A minibinder against a phenylacetic acid degradation-like protein

The binder covers a strand of the Companilactobacillus phenylacetic acid degradation-like protein, a neighbouring helix, and residues near both ends of the target chain. The 68-residue starting design pairs its second strand with the target strand and lays its first helix alongside. All structures and binding changes here come from computation on predicted interfaces, not from measurement.

Target sequence: MNLLENLGIKVIEKSKKKVVLEMAIEDKHLQPYKIMHGGLNAVLAETAGSIGANLNIQDEGFAAVGVDIMTHQLNKIKDGIVIAEATPVRVGRNIQTWQAFTHKKGSAINASLSTMTLKKVKVD

Starting binder: GKRYIRAVITYRYDPETDTQDLSINPVFVNVTEKDVEDYIEVMAEIIYDLLLSKGGSDEVEYEEVIED

Predicted starting complex, target first:
Amino acid sequence: MNLLENLGIKVIEKSKKKVVLEMAIEDKHLQPYKIMHGGLNAVLAETAGSIGANLNIQDEGFAAVGVDIMTHQLNKIKDGIVIAEATPVRVGRNIQTWQAFTHKKGSAINASLSTMTLKKVKVD
Amino acid sequence: GKRYIRAVITYRYDPETDTQDLSINPVFVNVTEKDVEDYIEVMAEIIYDLLLSKGGSDEVEYEEVIED
């Protein structure tokens, strides 16, 4: 079972212009004091950005791989469902920049903001 | 020819701004699409472990030599 399945991350929407993930919070996601690990915000963002970037690779024999992620932790999440929404900032021929916000489902308050850079790599 | 994947992952957490910064410098030599898909899954696990660490900075070297 891969990491996404182990964490309970579900793909709700995926397209060249938007990727939405959901993750129901369970005990395994919590650090002491019952707050979701902030690192999970970055994992969700990287996952969403990678999916979206690869949908934007037009050339056969190429894939997109991440080369950086910066995540700002803004607010804590303790329970419920985490939503991650990723959108492209720029889709270039060789470099893509994506951003993602996370928030608790039903809340307008962002838990995190991430930016990601992905590069096109040649594969056989 | 040689077939391999190498990556250096640099992680920093800044507690003053509550910011996590992760950089990856991958090198792919003679790899297939499946090799990159496998790399993405492994890298997700490495990134997960780094991002759930509580602070400081770290550097992780990853290498996969692919034989056939």

Each round alters the current lead, the best design so far. Swapped residues always belong to the binder, and the partners they touch belong to the target.

Round 1 tries Leu52Glu, at a helix leucine resting against the target's His37, Gly39 and Leu40. The swap is predicted to render the binder far less potent at binding. No reliable pose emerges, probably because this largely nonpolar patch cannot compensate for burying a charge.

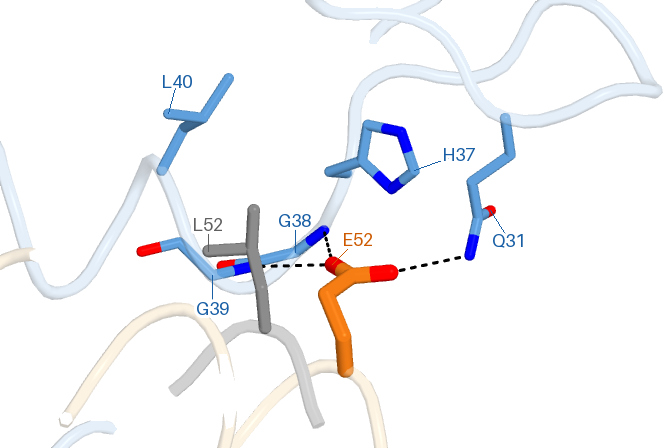
Leu52Glu near target His37, Gly39 and Leu40, with the old side chain gray, the new one orange and target residues blue. Throughout, dashed lines are the polar contacts of just the one model drawn; a bond that most other predictions lack is treated as absent in the text.

Round 2 tries Glu33Leu, where the helix glutamate touches target Val123. There is reason to expect stronger binding, and the swap is kept. Leucine touches the same valine, so the contacts alone do not explain the gain.

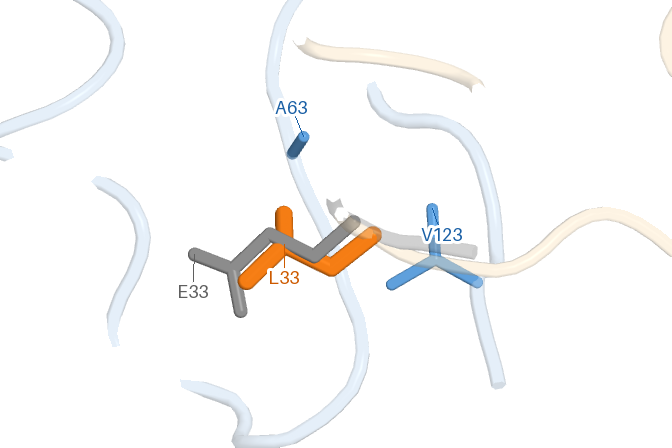
Glu33Leu beside target Ala63 and Val123.

Round 3 tries Asp18His+Gln20Trp+Pro26Tyr+Val31Phe. The old residues make backbone hydrogen bonds to target Gln73, Thr71, Lys119 and Asp124, respectively. The mutant is classed as sharply reducing predicted affinity. It finds no dependable pose; bulky rings may obstruct backbone pairing, though no single swap can be blamed.

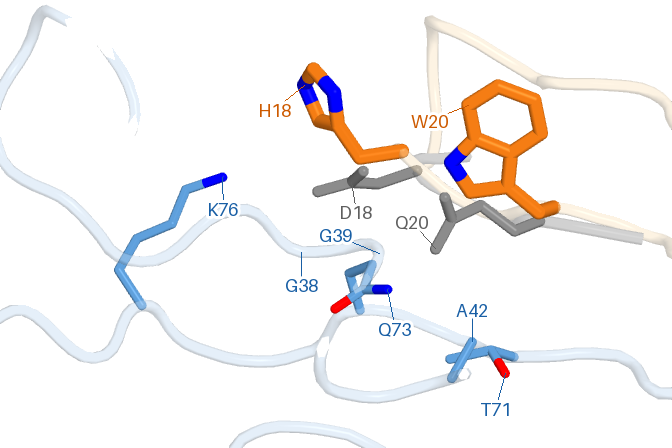
Gln20Trp and Asp18His laid onto the earlier pose, near target Thr71 and Gln73.

Round 4 tries Leu22Tyr+Ser23Asn+Val31Tyr+Thr32Leu. Leu22 and Val31 bond through their backbones to target Ile69 and Asp124, while Ser23 and Thr32 only graze the target. The set renders the binder far less potent in modelled binding. Its placement becomes uncertain, perhaps because larger side chains crowd the strand and loop.

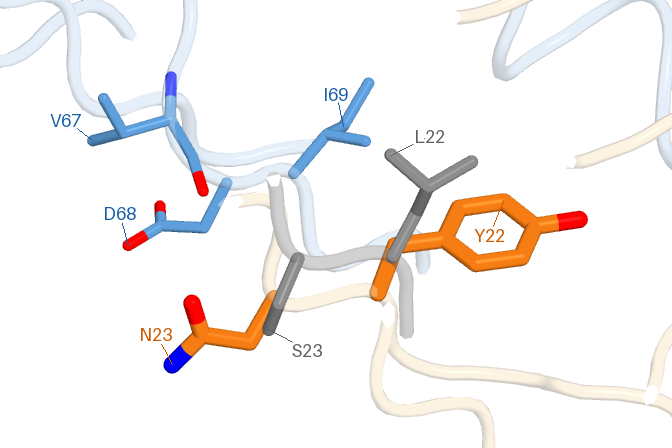
Leu22Tyr and Ser23Asn laid onto the earlier pose, near target Asp68 and Ile69.

Round 5 tries Ala44Leu, at a helix alanine that scarcely reaches target Leu3. We can expect stronger binding, and this becomes the current lead. The leucine settles against target Leu3 and Leu4, plausibly filling nonpolar space that a methyl group leaves open.

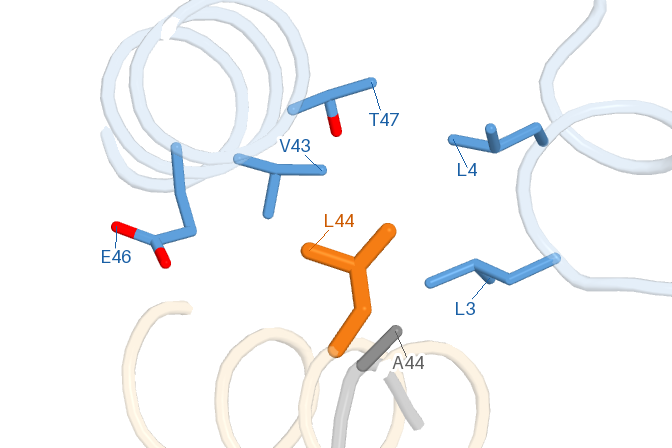
Ala44Leu among target Leu3, Leu4 and Glu46.

Round 6 tries Asp21Gln+Leu22Val+Leu51Met+Gly55Lys. On the strand, Asp21 brushes target Ile69 and Met70, and Leu22 lies against Ile69. Helix residue Leu51 touches Gly39 and Ala42, while loop residue Gly55 has no steady partner. The predicted classification is affinity-enhancing, and all four swaps carry forward.

Gln21 now hydrogen-bonds to target Asp68 and rests on Met70, Val22 keeps the backbone bond to Ile69, Met51 touches Ala42, and Lys55 remains free. Elsewhere, binder Ser23, Glu41 and Ile47 gain contacts with Asp68, Asn2 and Glu46, while binder Leu44 and Tyr48 lose Leu3 and Leu7. Removing a negative charge near Asp68 may help, but its contribution is not isolated.

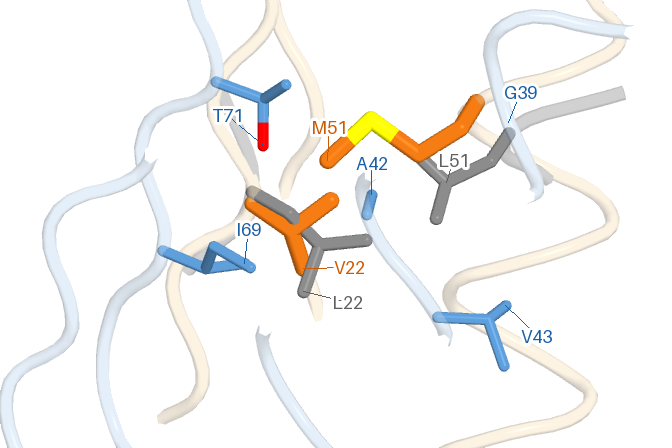
Leu51Met and Leu22Val near target Ala42 and Ile69.

Round 7 tries Leu44Arg, at a leucine now lying against target Glu46. This is predicted to render the binder much less potent at binding. No trustworthy pose results despite the nearby acid, suggesting that the site is too enclosed for a long, charged side chain.

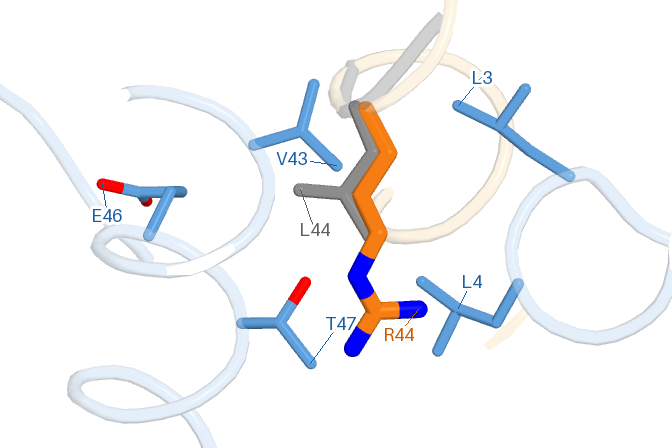
Leu44Arg laid onto the earlier pose, near target Leu4, Val43 and Glu46.

Round 8 tries Leu33Gly, where the leucine now only skims target Ala63 and Val123. There is reason to expect neither stronger nor weaker binding, so the current lead stays. Glycine grazes Val123, and binder Glu41 loses target Asn2. The leucine side chain seems dispensable in this setting.

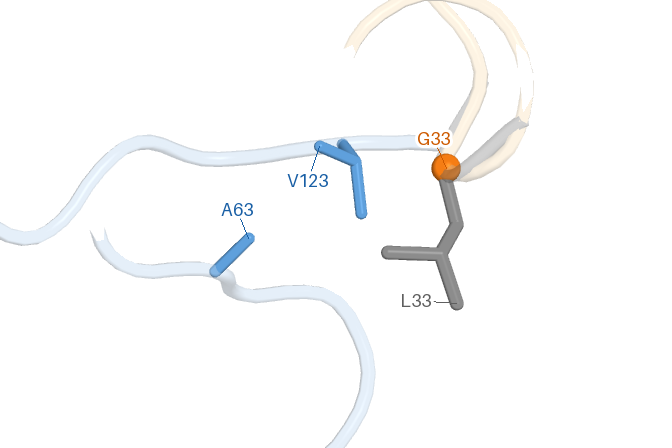
Leu33Gly beside target Ala63 and Val123.

Round 9 tries Ser23Arg, at a strand serine hydrogen-bonded to target Asp68. The mutant is computed to be about affinity-neutral and is set aside. Arginine forms a salt bridge with Asp68, while binder Glu41 loses Asn2. The cost of ordering and desolvating arginine may offset the attraction.

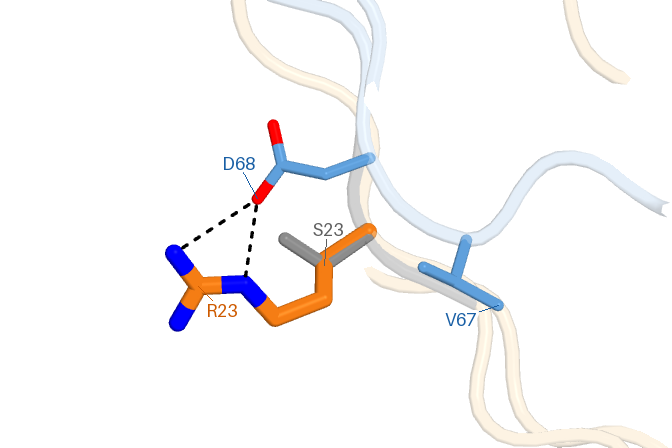
Ser23Arg beside target Val67 and Asp68.

Round 10 tries Gln20Tyr+Gln21Asp+Ile24Val+Glu59Val. Gln20 bonds to target Thr71 and Gln73, Gln21 to Asp68, and Ile24 to Val67; Glu59, on the third strand, has no lasting contact. The swaps render predicted binding far weaker. No clear pose survives, and returning an acid beside Asp68 is one possible cause among several.

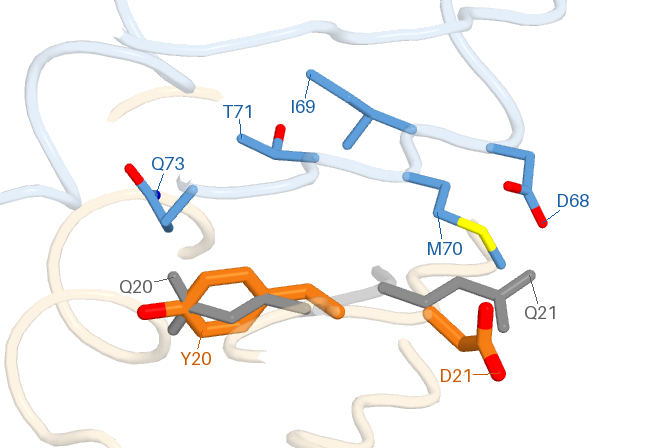
Gln20Tyr and Gln21Asp laid onto the earlier pose, near target Asp68, Thr71 and Gln73.

Round 11 tries Glu41Asn, at a helix glutamate touching target Asn2. We can expect about the same binding, and the swap is not kept. Asparagine finds no steady partner, which suggests that the Asn2 contact is worth little.

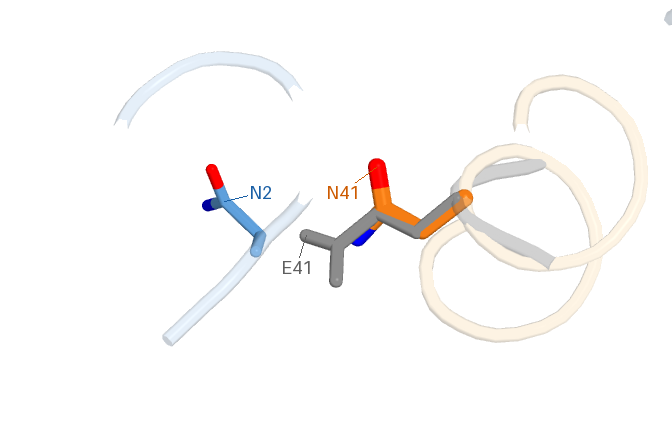
Glu41Asn beside target Asn2.

Round 12 tries Ile24Leu, where isoleucine both pairs with the backbone of target Val67 and leans against it. The predicted classification is affinity-reducing. Leucine retains both contacts; binder Tyr39 loses Val65, while binder Pro26 and Met43 gain contacts with Lys119 and Glu46. Isoleucine's particular shape may fit this strand position better.

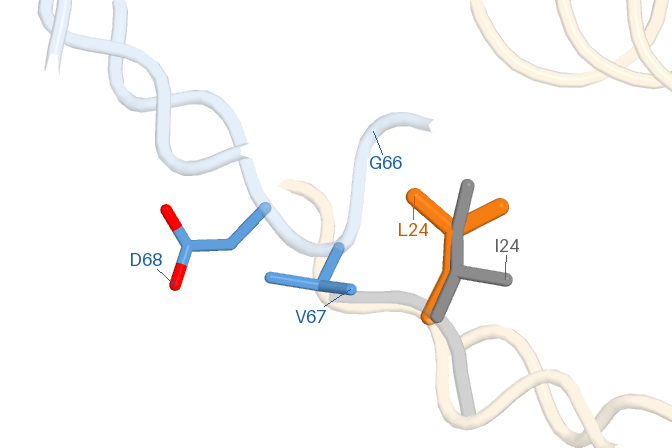
Ile24Leu beside target Gly66 and Val67.

Round 13 tries Ser23Val, again at the serine bonded to target Asp68. This is predicted to render the binder neither more nor less potent, and serine stays. Valine only brushes Val67 and Asp68, and binder Glu41 loses Asn2. The serine's hydrogen bond appears optional.

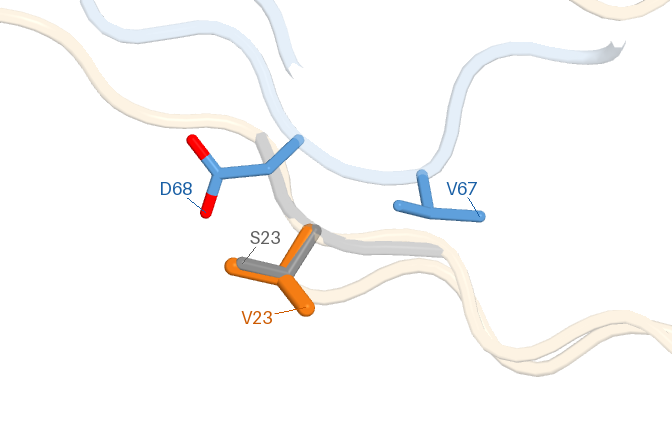
Ser23Val beside target Val67 and Asp68.

Round 14 tries Gln20Met+Ile24Leu+Glu45Arg+Leu52Phe. Gln20 bonds to target Thr71 and Gln73, Ile24 pairs with Val67, and helix residues Glu45 and Leu52 touch Leu3 and His37. There is reason to expect much weaker binding. Backbone pairing persists, Met20 reaches Ala42 and Phe52 keeps His37, but Arg45 hardly meets Leu3. Hydrogen bonds from binder position 20 to Gln73, and from 21 and 23 to Asp68, disappear. Some of these losses may add to the cost already seen for Ile24Leu.

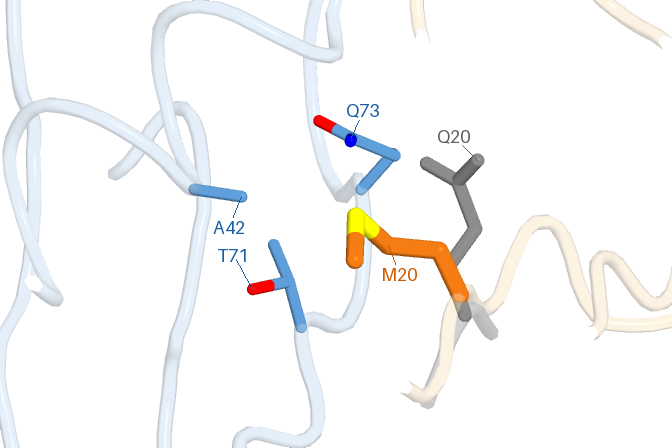
Gln20Met among target Ala42, Thr71 and Gln73.

Round 15 tries Gln21Ile+Val31Arg+Ile47Trp+Met51Ala. Gln21 engages target Asp68 and Met70, Val31 bonds to Asp124, and Ile47 and Met51 rest on Glu46 and Ala42. The prediction classes this mutant as strongly affinity-reducing. It cannot be placed with confidence, possibly because it removes a polar partner for Asp68 while reshaping the helix face.

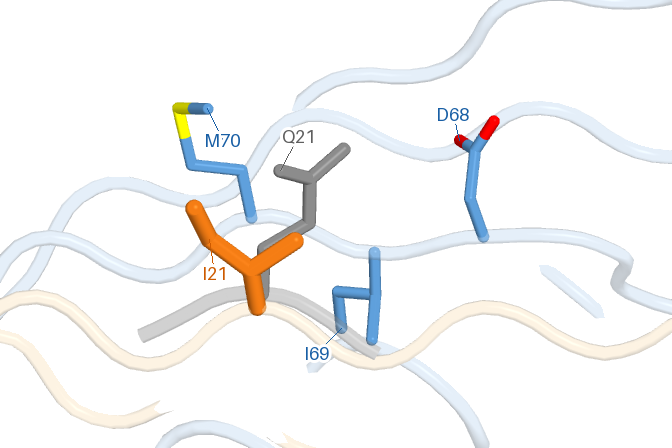
Gln21Ile near target Asp68 and Met70.

Round 16 tries Val31Met, at the loop valine whose backbone bonds to target Asp124. The swap renders the binder far less potent in computed binding. The bond survives, so the contacts do not explain the drop; compact valine may help shape the loop.

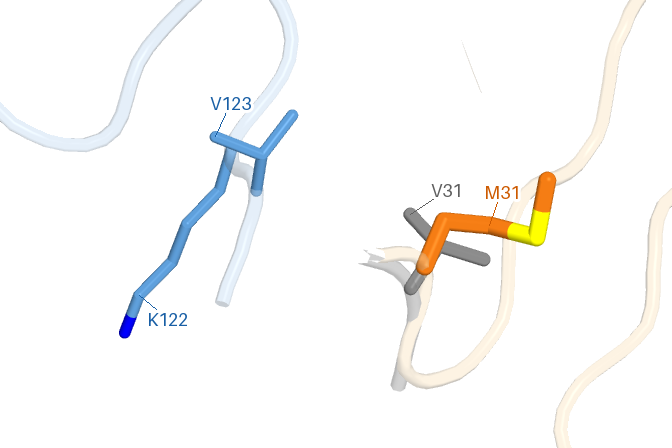
Val31Met near target Lys122 and Val123.

Round 17 tries Phe28Asn, at a strand phenylalanine covering target Val65 and Val121. We can expect far weaker binding. No convincing pose remains, probably because a small polar amide cannot replace a broad nonpolar ring against two valines.

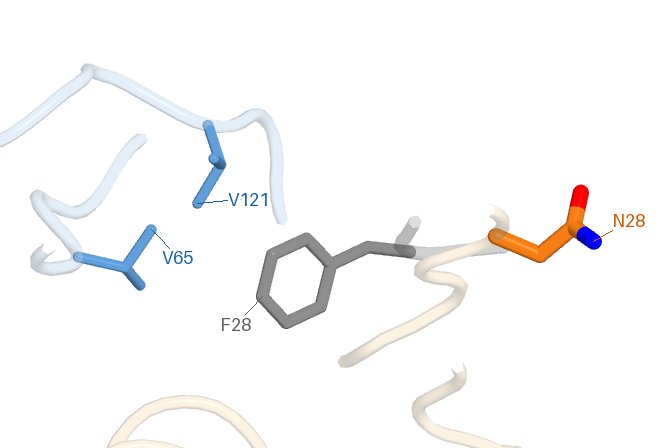
Phe28Asn laid onto the earlier pose, near target Val65 and Val121.

Round 18 tries Leu33Glu, at the leucine lightly touching target Ala63 and Val123. The predicted classification is roughly affinity-neutral, and leucine stays. Glutamate just grazes Val123. Since this reverses round 2 at no clear cost, the earlier benefit seems to depend on the surrounding design.

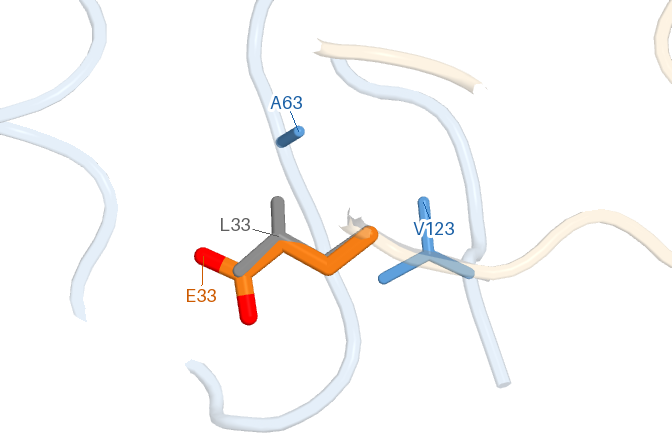
Leu33Glu beside target Ala63 and Val123.

The best design comes from round 6 and carries Asp21Gln+Leu22Val+Glu33Leu+Ala44Leu+Leu51Met+Gly55Lys. Its interface is confidently modelled, and its predicted binding is far better than the starting design's.

Final binder: GKRYIRAVITYRYDPETDTQQVSINPVFVNVTLKDVEDYIEVMLEIIYDLMLSKKGSDEVEYEEVIED

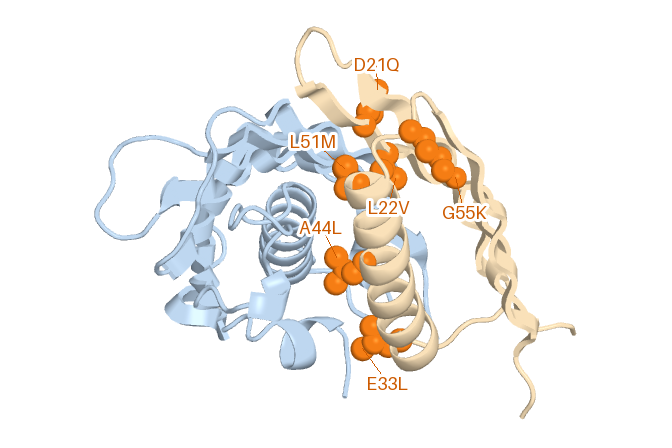
The whole final complex, with the target pale blue, the binder pale orange and side chains that differ from the start as orange spheres.

The predictions favor a binder strand whose positions 18, 20, 22 and 24 pair by backbone with target Gln73, Thr71, Ile69 and Val67. They prefer isoleucine to leucine at 24, a nonpolar ring at 28 over target Val65 and Val121, and valine at loop position 31. Glutamines at 20 and 21 supply hydrogen bonds to target Gln73 and Asp68, although their support comes only from combined swaps.

On the binder helix, the predictions favor leucine at 44 and 52, within a face completed by Ile47, Tyr48 and Met51. Binder positions 23, 33 and 41 tolerate the alternatives tried in the best design. The changes to avoid, by these predictions, are arginine at 44, glutamate at 52, a small polar residue at 28, methionine at 31, and several bulky replacements at once along the strand and loop.